The target was mechanosensory abnormality protein 6 (mec-6) from Caenorhabditis elegans.

Target sequence: DLNKRVYNHTPGPCRVLTDNYKGTAGMTYVESQKRVYITLGYGRAHDLKTKTGIAFYKTNRTDGRSQQEMYDLIEMTINWNGYEYKKEFIPTGIDSYSSSNGRVLLYVINAHPNHQCIHFFQIVESSKLNHRKAICDPSFSSLQDIAVVGPDRLFVTNMAAFGRGWAQILEFSLQTGQGAVYYYDGSKLSTAASSLIAPTGIGYDAKRRILYVGSMIRESIFAYKVAKDTTLELLYEMMLLTSPIGVFVESKTGDIWIAAHPVIHESAWHYTHPENQNIHSPSQILRIRIQEEGNSWVTTEPYANDGATISASSSVVFTDEQMLIGSSFGRLLHCDLTHSYIT

Starting nanobody, numbered sequentially along the chain: QVQLQESGGGLVQAGGSLRLSCAASGFTFTNYFMGWYRQAPGKEREFVATISGNSYTWYADSVKGRFTISRDNAKNTVYLQMNSLKPEDTAVYYCAREGYTTGTIGMDVWGQGTQVTVSS

The two are predicted to dock like this:
Amino acid sequence: DLNKRVYNHTPGPCRVLTDNYKGTAGMTYVESQKRVYITLGYGRAHDLKTKTGIAFYKTNRTDGRSQQEMYDLIEMTINWNGYEYKKEFIPTGIDSYSSSNGRVLLYVINAHPNHQCIHFFQIVESSKLNHRKAICDPSFSSLQDIAVVGPDRLFVTNMAAFGRGWAQILEFSLQTGQGAVYYYDGSKLSTAASSLIAPTGIGYDAKRRILYVGSMIRESIFAYKVAKDTTLELLYEMMLLTSPIGVFVESKTGDIWIAAHPVIHESAWHYTHPENQNIHSPSQILRIRIQEEGNSWVTTEPYANDGATISASSSVVFTDEQMLIGSSFGRLLHCDLTHSYIT
Amino acid sequence: QVQLQESGGGLVQAGGSLRLSCAASGFTFTNYFMGWYRQAPGKEREFVATISGNSYTWYADSVKGRFTISRDNAKNTVYLQMNSLKPEDTAVYYCAREGYTTGTIGMDVWGQGTQVTVSS
Repeated sequence: DLNKRVYNHTPGPCRVLTDNYKGTAGMTYVESQKRVYITLGYGRAHDLKTKTGIAFYKTNRTDGRSQQEMYDLIEMTINWNGYEYKKEFIPTGIDSYSSSNGRVLLYVINAHPNHQCIHFFQIVESSKLNHRKAICDPSFSSLQDIAVVGPDRLFVTNMAAFGRGWAQILEFSLQTGQGAVYYYDGSKLSTAASSLIAPTGIGYDAKRRILYVGSMIRESIFAYKVAKDTTLELLYEMMLLTSPIGVFVESKTGDIWIAAHPVIHESAWHYTHPENQNIHSPSQILRIRIQEEGNSWVTTEPYANDGATISASSSVVFTDEQMLIGSSFGRLLHCDLTHSYIT
Repeated sequence: QVQLQESGGGLVQAGGSLRLSCAASGFTFTNYFMGWYRQAPGKEREFVATISGNSYTWYADSVKGRFTISRDNAKNTVYLQMNSLKPEDTAVYYCAREGYTTGTIGMDVWGQGTQVTVSS
């Protein structure tokens, strides 16, 4: 029964950066700061009373810190600036924008089960976030991830139109296309793509202006050209034969990193029982290098685990020969890459 | 065609005030961050101030407290009120629109600039 086995391997030495957080669902890399920002708490879990927040990991390994300090996470303090927040903050999807003047903006999904929003922050001082505004559209039923294409301009995936519960189960079982990619242009929200089947992770290659959207049920990555007027043109589909959840695009190379669930029914079981630490599902990280746009690409698998070390990976970041793996259900994993598996 | 046109520059004595304007056309003004930059002779262009579509503002440390950026979305115009001017503020001031970016550089449209000279 090969479909129920995952053979463990790593790209180099790995360590768990934290066991104390409940959910490390999303991550974004800010190159100008050499920081990976990480959302903390149950991302897509039901109404659990969990402390949540945002932290960062410093990627510079030669900045003079001790070995003990090198793997620390630093929590951010959120200044809501008088925003009247009436719901719990359950941060999941995250992306960033860096300007030439050193300004760094963060965009974070609040995946509250009954009231989903996108929150706009500015990073100020070393470790503070100033809240700037929120978008809480009625169409937001199952927000998954964000891809930023300019300051206050972003795409966001909404996995299912019917929200959660039995209607969502029926939607996925029939493979009905009720998911969407929405576009926020700085003032108005619009639909950029519709009738999608369980869209999840989303990543943007700004140099090539290509938007990559994962489909959990189709087990594929769809590539869209982003036109100057920000309309999307489907270019091609990369079939993965595994369920993509998180998508990260390297800014320098355009390489695509995917956090995937190879055994989707085990991931679904963990999702419905997020508090049960005895439930495991496999975690898989893929790396794709495009050789010829639309025609050829090389896929490698830098990481795979049966779920014992990290269950149901939801996000991945690669930079400076380091890989970070997050999960909606716990732990944050860090690996050094000591072998090149892409040629 | 996207255009930015600055006005309001000139000669002013130290301690004085000046108000710059930038008229924008050819795009949906309210959707874009707008900024002011300046360049003194022989120096690199430097950031002065930025304003978002909903009027959230950012300033360089060297001008904070003295300069105020604002916008009038009905007139498609961004302003820079410069108070307590110093000779070090002498430069060509540029209006810019913040566009798509993959890194730290996000300005995709620049105006032609307006000269500000502060005499001692």

All structures were computed models, and the effects on binding were predicted from them rather than measured.

With Y56H present, the nanobody's predicted hold on the target loosened sharply. In the starting design, our first reference, Tyr56 of CDR2 lay against target Arg132. The histidine mutant could not be placed reliably, leaving no new contacts to interpret. Its smaller, more polar ring may have offered the arginine too little surface.

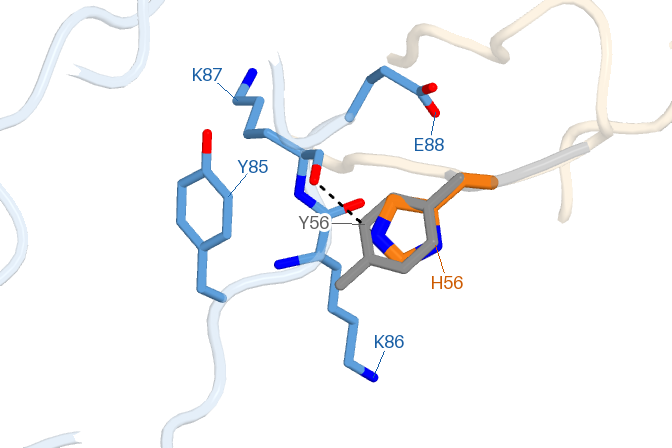
Y56H, with the old binder overlaid on the new pose, the old side chain in gray, the new in orange, and target Tyr85, Lys86, Lys87 and Glu88 in blue. Here and below, any dashes link polar atoms that lie close in one sampled model; the description keeps to bonds found in a majority of the models.

For Y56W, the direction of predicted binding was upward. Tryptophan kept the contact with target Arg132, although binder Ile105 came away from target Ser100. A broad indole suits arginine's flat guanidinium group, and the order of histidine, tyrosine and tryptophan suggested that ring area mattered here. This mutant became the reference.

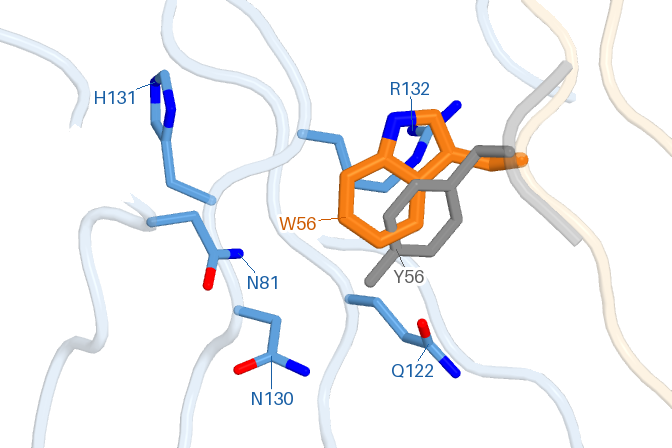
Y56W, with target Asn81, Gln122, Asn130, His131 and Arg132.

In the calculations, T57I appeared to compromise binding severely. Thr57 of CDR2 had no consistent partner on the target, and the mutant gave no trustworthy complex, so contacts did not explain the loss. The threonine stayed.

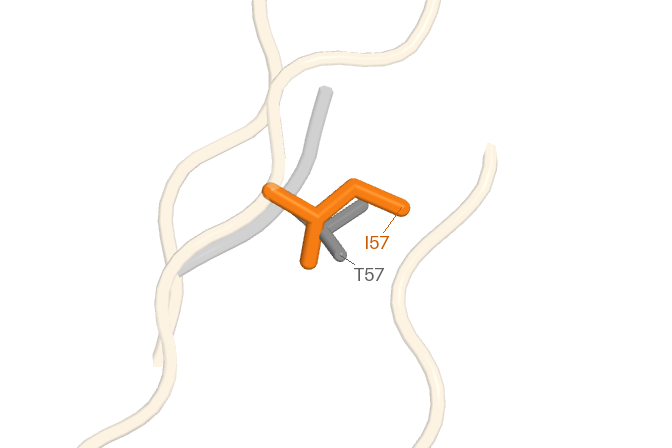
T57I, with the old binder overlaid on the new pose and no target residue near enough to draw.

Once W58D was introduced, the modelled grip became far weaker. Trp58 of CDR2 had rested against target Arg103, Gln122 and Arg132 and hydrogen-bonded to the glutamine, whereas the mutant had no well-defined binding mode. An acid might seem a natural partner for two arginines, but a small carboxylate probably could not replace the packing of a whole indole. Tryptophan was retained.

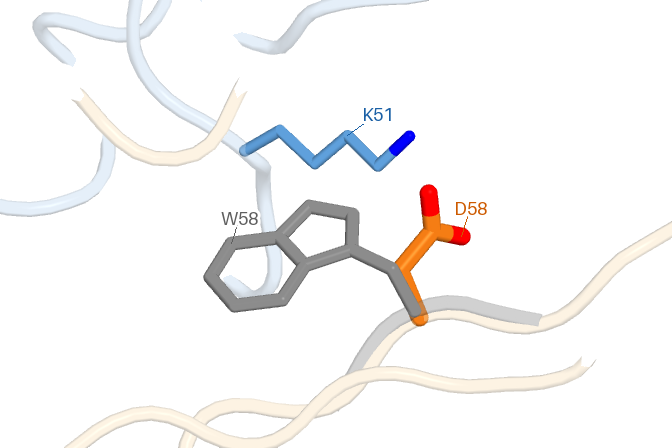
W58D, with target Lys51 and the old binder overlaid on the new pose.

G99T sent predicted binding steeply downward and was dropped. Gly99 of CDR3 had only grazed target Tyr97 and Pro151, yet with threonine there the nanobody's placement became uncertain. The loop may have needed a backbone conformation that favors glycine, or simply lacked room for a branched side chain.

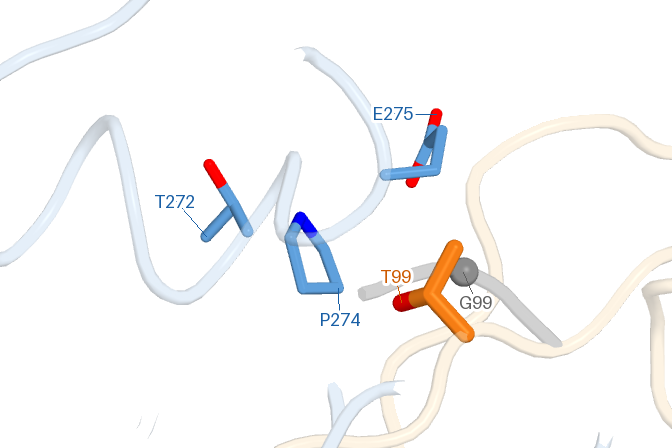
G99T, with target Thr272, Pro274 and Glu275 and the old binder overlaid on the new pose.

According to the models, N54E appeared to impair binding badly. Asn54 of CDR2 had made only glancing contact with target Arg132 and Lys133. Glutamate should have complemented their charge, but no convincing complex emerged, and the old contacts offered no clear reason. The reference still carried Y56W alone.

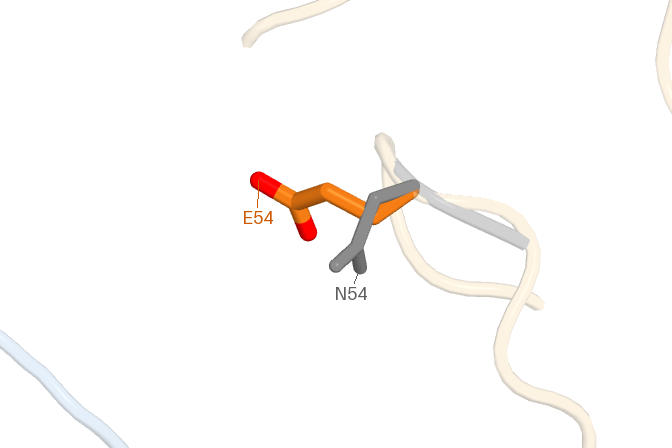
N54E, with the old binder overlaid on the new pose and no target residue within drawing range.

With F33W/T101L in place, the predicted hold tightened greatly. In CDR1, Trp33 preserved the phenylalanine's packing against target Arg103, Leu105 and Pro151, and hydrogen-bonded to target Asp152, which the old ring had merely leaned on. An indole has an NH to donate, which a phenyl ring lacks. In CDR3, Leu101 kept the main-chain hydrogen bond with target Val149 but gave up the one from the threonine hydroxyl. In exchange, it nestled against target Val149, Lys228 and Thr230, and its backbone bonded to target Tyr204.

Nearby, binder Thr50 gained packing against target Arg103. Binder Trp58 left target Gln122 and bonded to the backbone of target Asn101, while the backbone of binder Thr57 picked up the glutamine. Both the indole hydrogen bond and the added nonpolar contact plausibly helped, but neither mutation was tested alone. The pair was carried into the new reference.

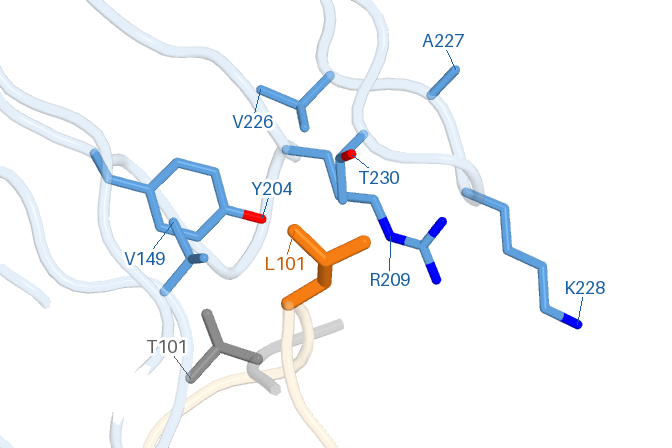
T101L, with target Val149, Tyr204, Arg209, Val226, Ala227, Lys228 and Thr230.

For E98M, computed binding fell a long way, and the reference stood. Glu98 of CDR3 had formed a salt bridge with target Arg103, hydrogen-bonded to target Tyr97, and packed against that tyrosine and target Pro151. The mutant could not be positioned with confidence. Methionine has similar reach but no carboxylate, so the polar interactions were probably what counted.

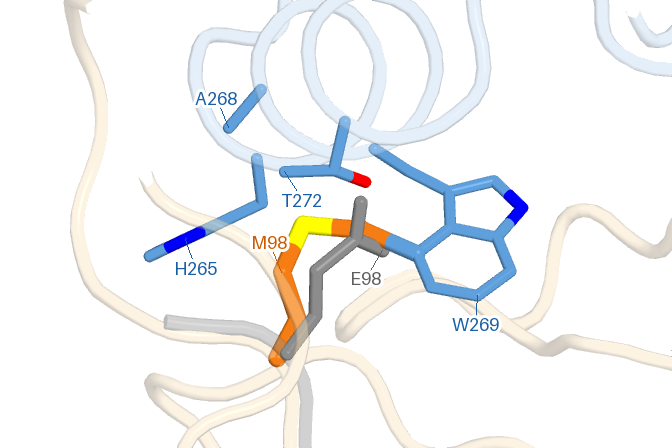
E98M, with target His265, Ala268, Trp269 and Thr272 and the old binder overlaid on the new pose.

In the predictions, N54S appeared to be neutral and was not adopted. The binder's asparagine had brushed target Arg132 and Lys133, while serine brushed only the lysine. Contacts gained elsewhere, including a hydrogen bond from binder Asn31 to target Asp185, brought no net benefit. The amide at position 54 evidently contributed little.

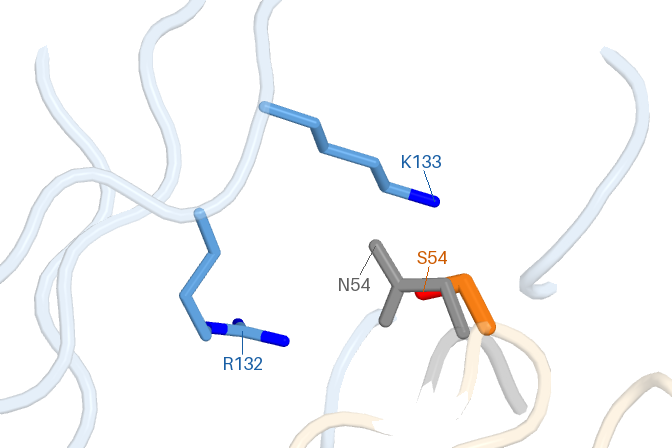
N54S, with target Arg132 and Lys133.

When T102M was present, the expected grip slackened drastically. Thr102 of CDR3 had only skimmed target Ala206 and Arg209, and the mutant yielded no dependable arrangement. Such light contacts did not account for the drop, though the longer side chain may have been hard to accommodate. Threonine was kept.

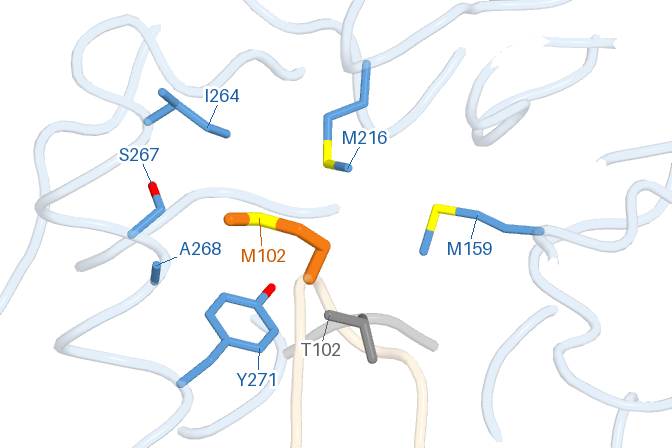
T102M, with target Met159, Met216, Ile264, Ser267, Ala268 and Tyr271 and the old binder overlaid on the new pose.

N54D moved predicted binding upward and joined the reference. Where asparagine had hardly engaged the target, binder Asp54 made a salt bridge with target Arg132, apparently outweighing the like charge of nearby target Asp152. Since serine had been neutral and glutamate very unfavorable, the benefit seemed to require a negative charge on a short side chain. Glutamate had been tested before F33W/T101L, however, so length was not the only difference.

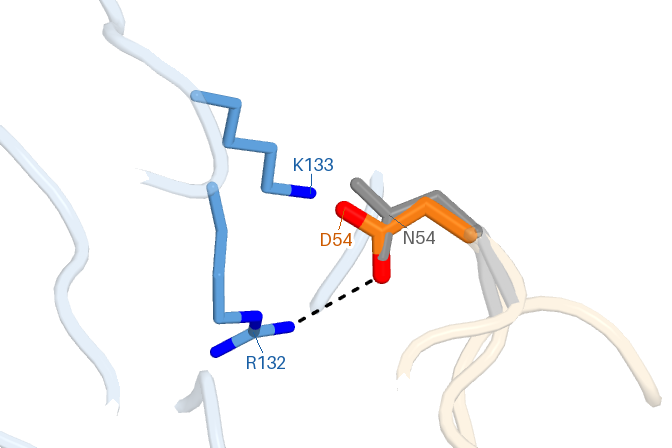
N54D, with target Arg132 and Lys133.

As modelled, E98Q/Y100L appeared to undermine binding heavily and was set aside. In CDR3, Glu98 had engaged target Tyr97, Arg103 and Pro151, while Tyr100 lay against target Arg153. No credible complex was obtained for the mutant. Losing the salt bridge would fit the earlier methionine result, but losing the aromatic ring could also have contributed.

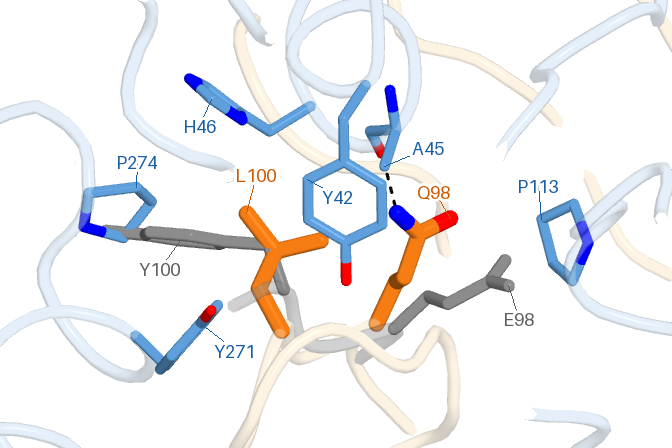
E98Q/Y100L, with target Tyr42, Ala45, His46, Pro113, Tyr271 and Pro274 and the old binder overlaid on the new pose.

With N31Y, the predicted hold was much looser, leaving the reference unchanged. Asn31 of CDR1 had hydrogen-bonded to target Ser187 and to both the side chain and backbone of target Asp185. Tyrosine packed against those residues and kept a backbone bond to target Arg153, but lost the amide's network. Binder Leu101 also lost its bond to target Tyr204. Gains elsewhere, including a salt bridge from binder Asp54 to target Lys133, did not compensate, suggesting that this target loop preferred a compact polar partner.

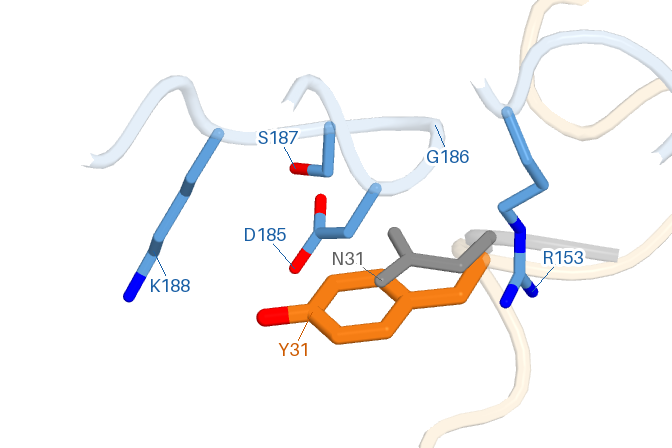
N31Y, with target Arg153, Asp185, Gly186, Ser187 and Lys188.

For N31H/Y32E, the direction of computed binding was downward. In CDR1, His31 retained a hydrogen bond to target Asp185 and touched target Ser187, but lacked asparagine's other bonds. Binder Glu32 replaced the tyrosine's packing against target Arg153 with a salt bridge. CDR2 contacts shifted too, with Asp54 gaining target Lys133 and Thr57 losing target Gln122. The thinner network at position 31 was a plausible cause, though the two mutations were not separated, and neither was kept.

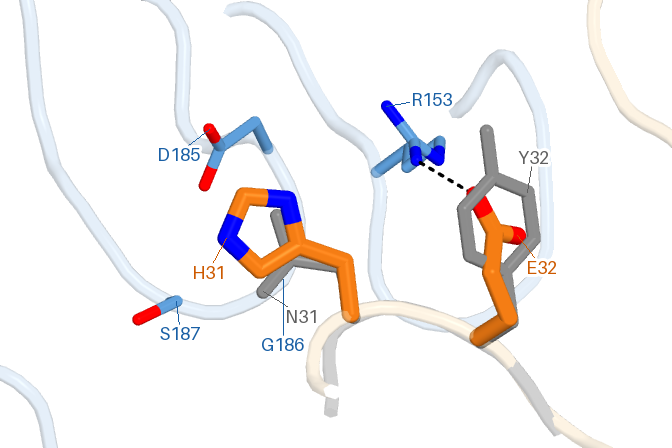
N31H/Y32E, with target Arg153, Asp185, Gly186 and Ser187.

The best of the series was F33W/N54D/Y56W/T101L, which had a confidently modelled interface and was predicted to bind far better than the starting nanobody.

Its sequence: QVQLQESGGGLVQAGGSLRLSCAASGFTFTNYWMGWYRQAPGKEREFVATISGDSWTWYADSVKGRFTISRDNAKNTVYLQMNSLKPEDTAVYYCAREGYLTGTIGMDVWGQGTQVTVSS

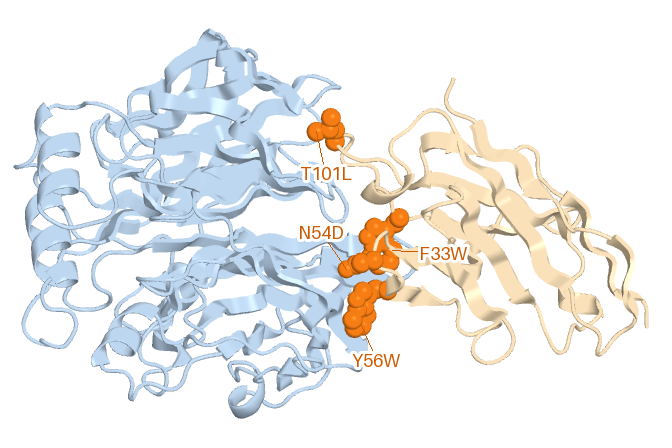
The whole final complex, with the target in pale blue, the binder in pale orange and the side chains of F33W/N54D/Y56W/T101L as orange spheres.

Overall, the predictions favored large aromatic rings and well-placed acids against this target's arginines. On the binder, that meant Trp56 and the short Asp54 beside target Arg132, and Trp58 and Glu98 at target Arg103. Binder Trp33 and Leu101 were favored as a pair, one combining packing with a hydrogen bond to target Asp152, the other bringing a nonpolar side chain to target Val149 and Lys228. The target loop from Asp185 to Ser187 was best served by the small amide of binder Asn31. The models argued against shrinking the binder's rings at 56 or 58, removing the charge at 98, or placing a bulky ring at 31 or glutamate at 54. They also favored keeping binder Thr57, Gly99 and Thr102, where larger side chains were costly even though the originals had made little contact when tested.